Designing a minibinder against the cell wall protein PhiA

The target is PhiA, a cell wall protein from the fungus Clonostachys. The sequence used here may represent just one domain of it.

Target sequence: MKLDLLAAVLATASTALAVPAPWEAFKLRAVSDSNAQLNGQFLKAKTGRYYFGPDPSNPVCEGGSQDDGTFYLKDGSVFFYNTNPSVTPQQMFTDRSGMGMGVTGYIDQGSPLPRYAEVTGWAFNIQSRLNIYGNEWYACPHPATNSWSIWVYSPNPNPGHNQGCIKISLERIAASNPLSCTYSK

The binding site combines strand residues, including R49, F93, D95, V103, Y106, I107, H142 and W151, with the target's loops at T47 to G48, S97 to M101, P112 to Y116 and G160 to N162. It offers a mix of aromatic rings, greasy side chains, glycines and charged groups.

Starting sequence of the 64-residue binder: PEYFDPEGDFEENLRYMLREARRDRRRGRRPRRNPYYDPEDYNEEWMRRYFPEYDDRFYRRVYR

Here is the predicted structure of the unmutated complex.
């Protein structure tokens, strides 16, 4: 009985270690052999979606400002880096169904998602490239804003009816001095 | 596991499902659930947030 209570207390203490450590934080860098303007840009996020481009992301950060999306990986799910346990984690999802076309965005954990949306299965391969069950990415250009949206790769070459999409990788780059930030919806 | 043909026409399928739901409402029926096209999953608010690539004319046409 007492040993079971002590084990429960130790398990509760381990829950306090569930928040990410700063060395777990990473940014995602575009790797493109075919587009030099896109290659090397860091992924940003605003209004529920991810993008590359010049428009500022303006997340609300503790102790400063930060433009690049900053993430961590836990149990196959990707979250925005935030160490405040009172903040609802914001997690990456994709919908690879014919309806979703590989759309990739973020949402507060626990919010309703389409039936076929996926929040788990995210991993880095041996080249440190982000994938879901081995699937990497299209980047789709938006010339009017000089930006790119990202979509999980599928046989559809025009996800979201975008034209000119190219295959890319998202490379994990360790984040220096990450801030806890909340990204806009 | 994919439940839809990835080559399928997303807009036409969504319009069909919404049209069927409107017919059922006019007849006083609850909307039918379809295993491939559930309008509760792809409501206008969700679609406008995650598919801003479609313009306002598209959304007014599909969700009217």
């Amino acid at each position: 009985m007492k040993l079971d209570l002590l084990a429960a207390v130790l398990a509760t203490a381990s829950t306090a270690l569930a928040v990410p450590a700063p060395w777990e934080a990473f940014k995602l860098r575009a790797v493109s052999d075919s587009n030099a303007q896109l290659n090397g840009q860091f992924l940003k996020a605003k209004t529920g979606r991810y993008y590359f481009g010049p428009d500022p992301s303006n997340p609300v950060c503790e102790g400063g400002s930060q433009d690049d999306g900053t993430f961590y990986l836990k149990d196959g799910s990707v979250f925005f880096y935030n160490t405040n346990p009172s903040v609802t984690p914001q997690q990456m999802f994709t919908d690879r169904s014919g309806m979703g076309m590989g759309v990739t965005g973020y949402i507060d954990q626990g919010s309703p998602l389409p039936r076929y949306a996926e929040v788990t299965g995210w991993a880095f391969n041996i080249q440190s490239r982000l994938n879901i069950y081995g699937n990497e990415w299209y980047a789709c250009p938006h010339p009017a804003t000089n930006s790119w949206s990202i979509w999980v790769y599928s046989p559809n070459p025009n996800p979201g009816h975008n034209q000119g999409c190219i295959k890319i990788s998202l490379e994990r780059i360790a984040a220096s001095n990450p801030l806890s930030c909340t990204y806009s919806k | 596991p994919e439940y839809f043909d990835p080559e399928g026409d997303f807009e036409e399928n969504l319009r069909y499902m919404l049209r069927e739901a409107r017919r059922d409402r006019r007849r006083g029926r609850r909307p039918r659930r379809n295993p491939y096209y559930d309008p509760e999953d792809y409501n206008e608010e969700w679609m406008r947030r995650y598919f801003p690539e479609y313009d306002d004319r598209f959304y007014r046409r599909v969700y009217r």

Every structure and binding outcome here is a computer prediction, and none is measured. In each round, a script makes one or more substitutions in the current lead, the best design so far, and the variant is compared with that lead.

Round 1. Once F51M is introduced, the predicted interaction between binder and target weakens. The binder's F51 sits in a loop and rests against the target's G100, M101, V103 and W151. With methionine there, no reliable placement of the binder emerges. Methionine is still hydrophobic, so the likely loss is one of shape: a flexible chain replaces a flat, rigid ring that can lie against a glycine and a tryptophan.

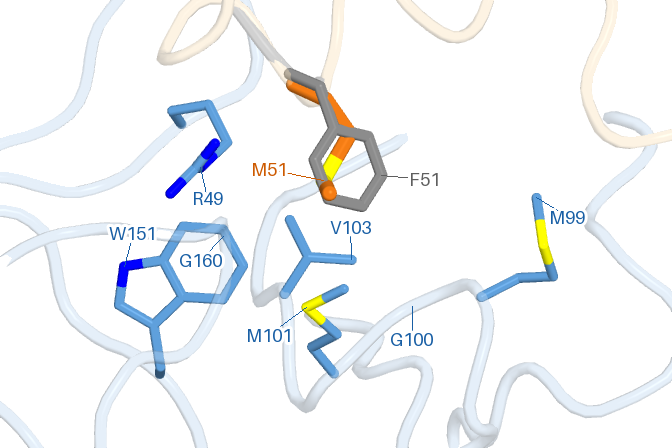
F51M near the target's G100, M101, V103 and W151, with the old side chain in gray, the new one in orange and target residues in blue. These views use one predicted model apiece and draw its polar contacts as dashes; the description keeps to bonds found in a majority of the models.

Round 2. In the Y50K variant, the binder's modelled hold on the target is much weaker. Y50, in the binder's second helix, lies against the target's G48 and F93. It also makes a backbone hydrogen bond with R49 and another hydrogen bond to the backbone of Y106. The lysine variant has no dependable bound structure. Lysine probably fails to replace the ring's packing, and it brings a positive charge close to the target's R49.

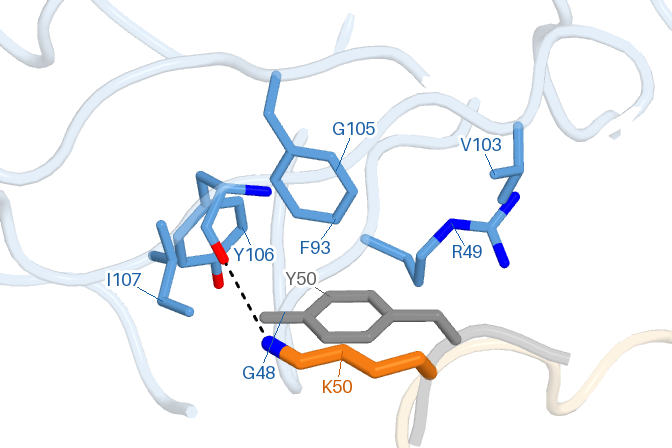
Y50K beside the target's G48, R49, F93 and Y106.

Round 3. E53R is expected to leave the binder gripping the target less tightly. The binder's loop residue E53 forms a salt bridge with the target's R49 and leans against H142 and W151. Arginine reverses the charge, and the binder's position becomes uncertain. The simplest reading is that an attraction to R49 has turned into a repulsion, although the longer side chain may also fit poorly.

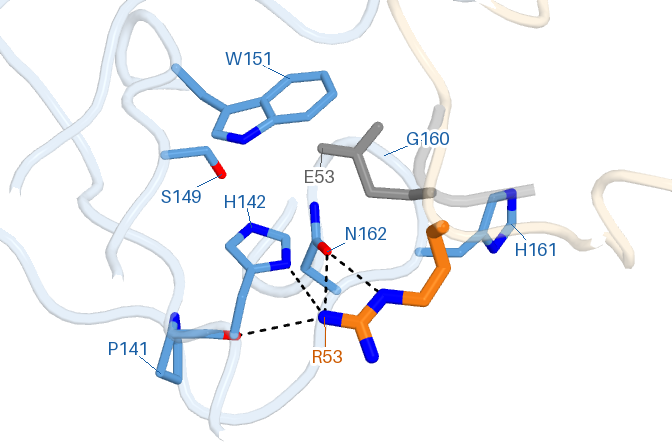
E53R with the target's H142, S149, W151 and H161.

Round 4. The F51D variant is predicted to be a far worse binder than the current lead. The phenylalanine's contacts with the target's G100, M101, V103 and W151 again give way to an unresolved binding mode. Aspartate is short and charged, and burying it in a nonpolar patch would mean stripping away its water with little in return. That may be why it costs more than methionine, which at least keeps the greasy character.

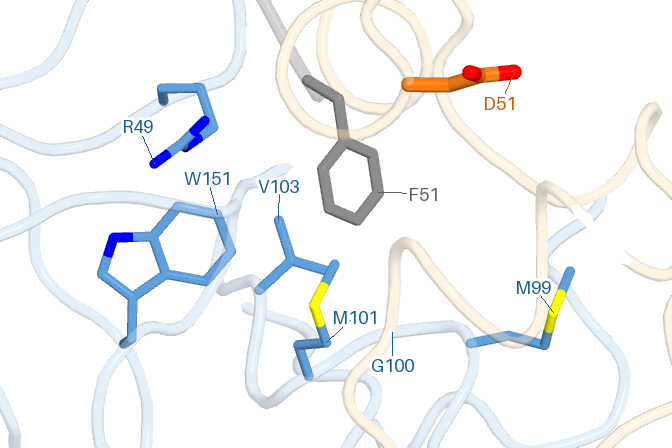
F51D near the target's M101, V103 and W151, with the variant overlaid on the earlier design's pose.

Round 5. Once E7P, F10L, Y42W and Y50L are introduced together, the computed interaction weakens. The binder's E7 has no lasting contact, but F10, in its first helix, touches the target's M99 and M101. Its loop residue Y42 hydrogen bonds to the target's D95 and nestles against M99 and P114. The variant cannot be placed with confidence. Tryptophan lacks the hydroxyl of Y42, and the leucines remove the rings of F10 and Y50, but the blame cannot be assigned to any one change.

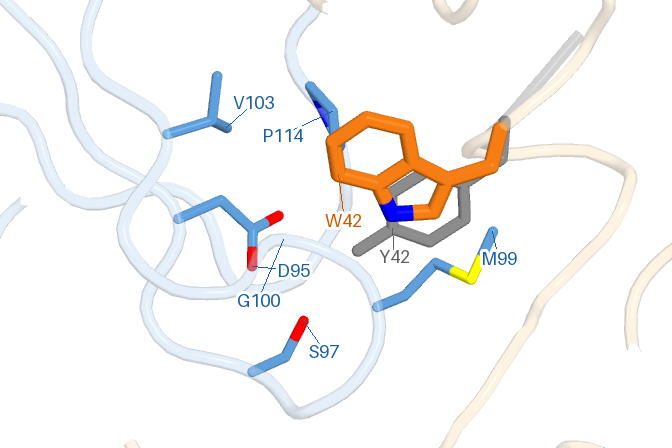
Y42W among the target's D95, S97, M99 and P114.

Round 6. In the variant carrying F4Y, D5Y, Y42N and E53A, the predicted hold on the target is much weaker. In the current lead, the binder's F4 touches the target's G98, while D5 has no regular partner. Asparagine at 42 gives up the ring that meets the target's M99 and P114, and alanine at 53 cannot pair with R49. Either could help explain why no trustworthy complex emerges, though the four substitutions are not separated. The starting design remains the lead.

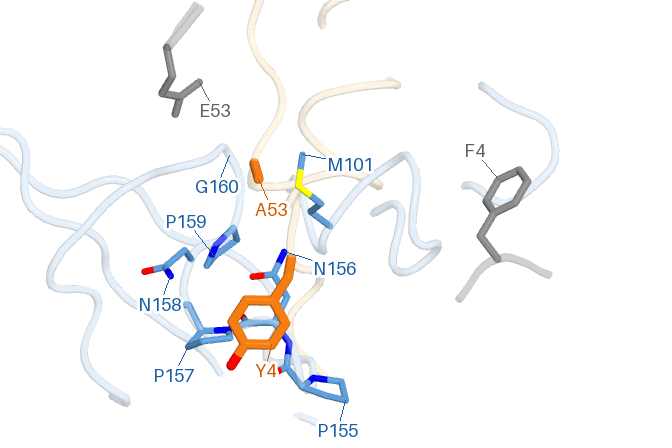
F4Y and E53A with the target's M101 and P155 to G160, the variant superimposed on the earlier design's pose.

Round 7. Together, E2D, L18A, N34S and R57E are expected to leave the binder holding the target more tightly. The binder's N34 has no stable contact, whereas S34 makes a backbone hydrogen bond with the target's R115. Since the bond uses backbone, serine may help by changing how the loop sits. Position 2 loses a faint brush with the target's R96, and positions 18 and 57 have no steady contact before or after.

Elsewhere, the binder's W46 gains the target's I107, while its F4 loses G98 and its Y37 loses M99. No single substitution can claim the improvement, and all four go into the new lead.

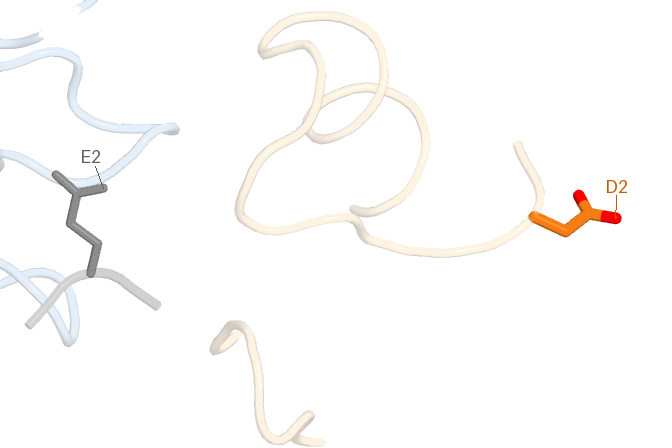
E2D, with the old binder overlaid on the new pose and no target residue near enough to draw.

Round 8. The variant with P1Q and Y37F is predicted to be a better binder than the current lead. The binder's loop residue Y37 by now only grazes the target's R115, whereas F37 settles against M99, a natural partner for a nonpolar ring. Neither proline nor glutamine at position 1 engages the target. The regained M99 contact is a plausible cause, but P1Q may contribute too. Both are carried forward.

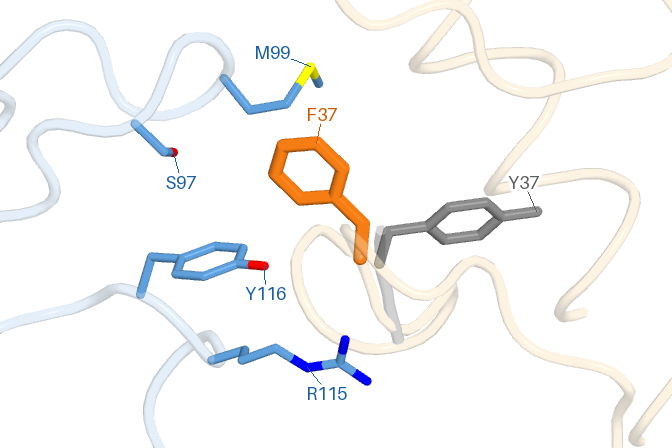
Y37F near the target's S97, M99, R115 and Y116.

Round 9. Once E40D is introduced, the modelled interaction weakens. This shortens a binder loop side chain by one carbon while keeping its charge, and neither version makes lasting contact with the target. The binder's W46 does lose its contact with the target's L113. A small shift in the loop might be passed on to the second helix, but the contacts do not establish that. E40 stays.

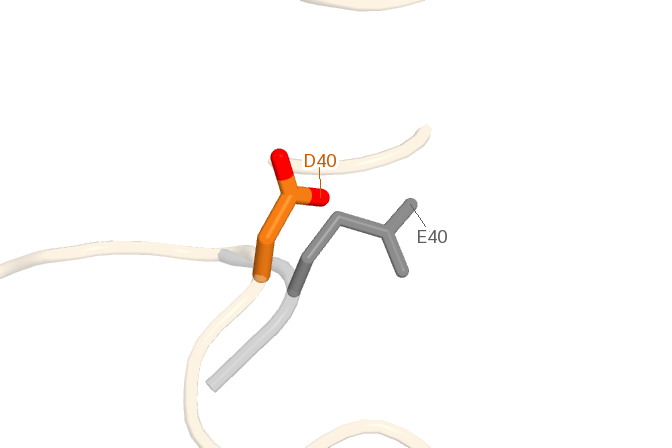
E40D, with no target residue close enough to be shown.

Round 10. In the variant combining F37L and Y42E, the binder's computed hold is much weaker. In the current lead, both binder rings meet the target's M99, and Y42 also touches P114 and hydrogen bonds to D95 and S97. Without them, the binding mode is uncertain. Glutamate would put a negative charge near the target's acidic D95, which makes it a reasonable suspect, but leucine at 37 may share the blame.

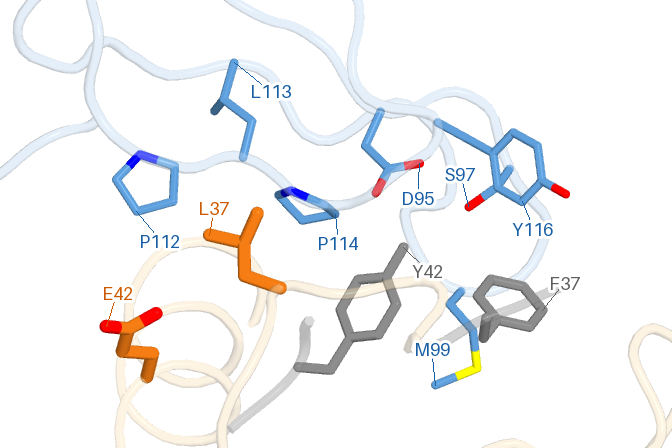
Y42E and F37L near the target's D95, S97, M99 and P114, with the variant overlaid on the earlier design's pose.

Round 11. L14F is expected to leave the binder attached much less tightly. Position 14 is in the binder's first helix, and both leucine and phenylalanine there touch the target's M99. Meanwhile, the binder's W46 loses the target's L113. The contacts alone hardly account for so large a drop. Perhaps the bulkier ring crowds the space around M99 and nudges the rest of the interface out of register.

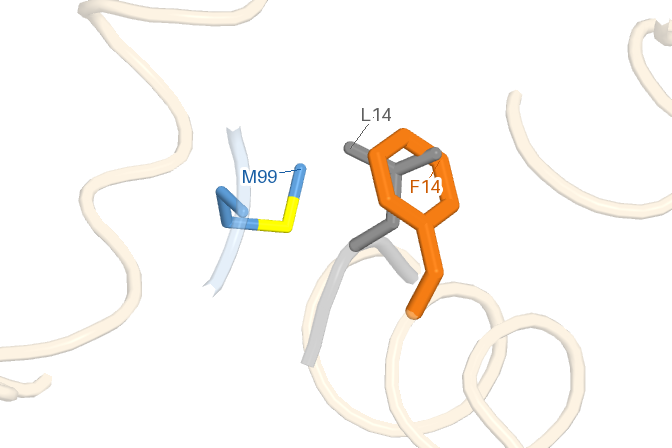
L14F next to the target's M99.

Round 12. The Y3R variant is predicted to be a better binder than the current lead. Position 3 lies in the binder's opening loop, and neither tyrosine nor arginine has a persistent partner on the target. The contacts offer no explanation for the gain. Y3R joins the lead.

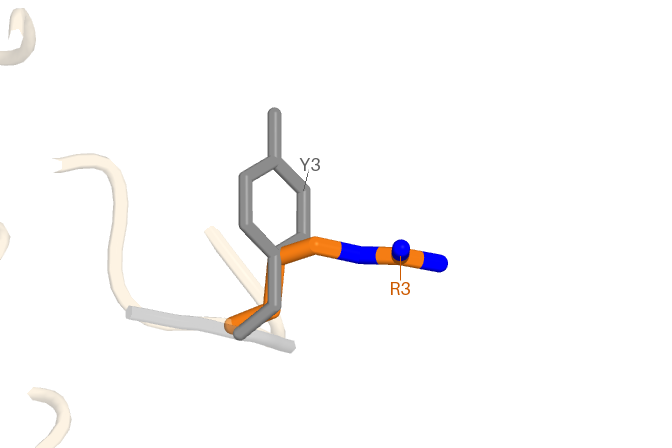
Y3R, with no target residue within drawing range.

Round 13. Once F37G is introduced, the predicted interaction weakens sharply. In the current lead, the binder's F37 only skims the target's R115, and glycine just brushes S97 and Y116. The surrounding loop finds new partners: the binder's S34 and Y36 make backbone hydrogen bonds with the target's Y116 and M99, respectively, and its D38 forms a salt bridge with R115. The binder's W46, however, loses the target's I107.

Extra polar contacts therefore do not guarantee a better design. Removing the ring and adding glycine's flexibility may leave the loop poorly supported.

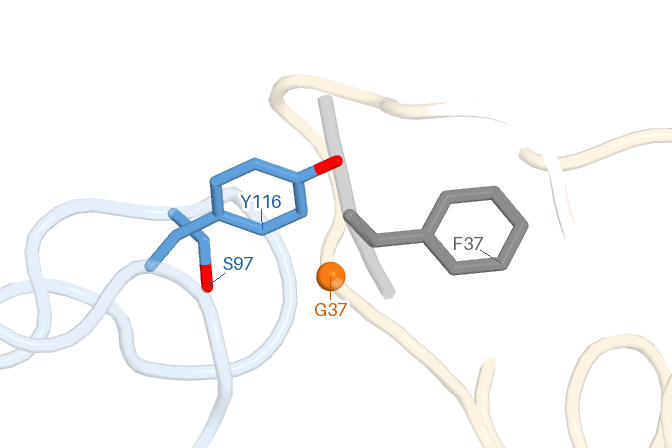
F37G by the target's S97 and Y116, with the old binder superimposed on the new pose.

Round 14. In the variant with Y42D, W46V, Y50M and P52E, the modelled hold on the target is far weaker. The binder's P52 only lightly meets the target's R49, but the other three positions are deeply involved. W46, in the second helix, spans the target's F93, I107, L113 and P114, a hydrophobic surface that valine is probably too small to cover. The rings and side-chain hydrogen bonds of the binder's Y42 and Y50 go as well. No credible complex results, and the individual costs remain unknown.

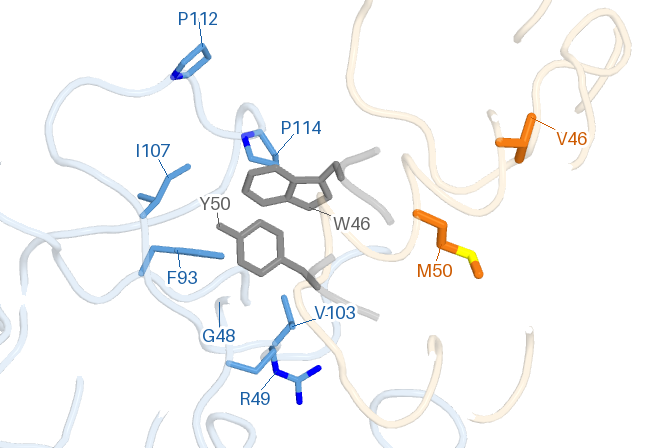
Y50M and W46V near the target's G48, F93, I107 and P114, with the variant overlaid on the earlier design's pose.

Round 15. F37Y is expected to leave the binder gripping the target more tightly. Where the binder's F37 only skims the target's R115, Y37 fits against S97, M99 and Y116 and hydrogen bonds to the backbone of G98 and M99. The added hydroxyl probably anchors the ring to this glycine-rich target loop.

The substitution is kept, restoring the starting residue. Tyrosine was replaced in round 8, but alongside P1Q and before Y3R, so either its value depends on context or that earlier gain came from position 1.

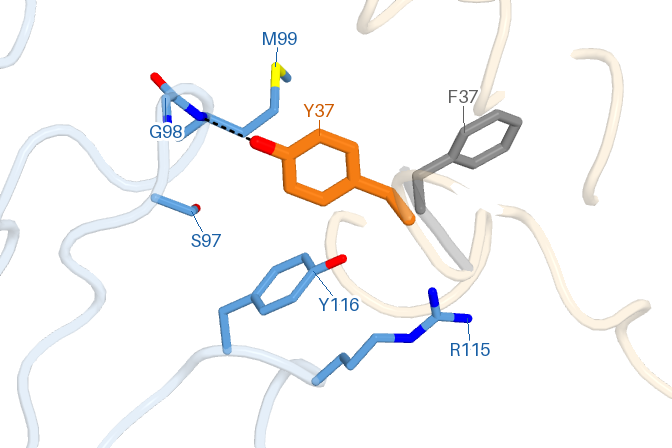
F37Y among the target's S97, G98, M99, R115 and Y116.

The round 15 design is the best overall. It ranks far above the start in predicted binding, and its interface is modelled with confidence. Its net substitutions are P1Q, E2D, Y3R, L18A, N34S and R57E, of which only position 34 makes steady contact with the target.

Final sequence: QDRFDPEGDFEENLRYMAREARRDRRRGRRPRRSPYYDPEDYNEEWMRRYFPEYDDEFYRRVYR

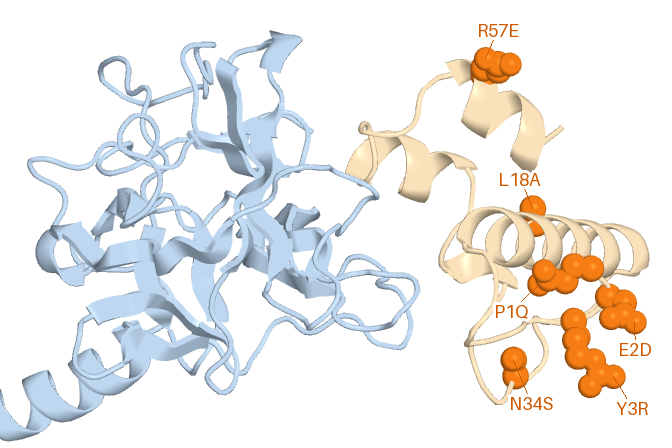
The whole final complex, with the target in pale blue, the binder in pale orange and side chains that differ from the start as orange spheres.

So what does PhiA want from a binder? The predictions favor a set of well-fitted aromatic rings. Single substitutions support phenylalanine at binder position 51, against the target's G100, M101, V103 and W151, and tyrosine at 50, against G48 and F93. They also support tyrosine at 37, where it can both pack and hydrogen bond. The binder's Y42, bonded to the target's D95 and S97, and its W46, spread across F93, I107, L113 and P114, look worth keeping too, though neither is changed alone.

Around the target's M99, the favored design gathers the binder's F4, F10, L14, M17, Y37 and Y42, with leucine preferred to phenylalanine at 14. Polar contacts complete the interface: the binder's acidic E53 pairs with the target's R49, its S34 and Y36 make backbone hydrogen bonds with R115 and Y116, and its Y54 hydrogen bonds to H161.

The predictions argue against lysine at binder position 50, aspartate or even methionine at 51, arginine at 53, glycine at 37 and stripping out several interface rings at once. They also suggest checking positions without direct contacts, since E40D lowers predicted binding and Y3R raises it.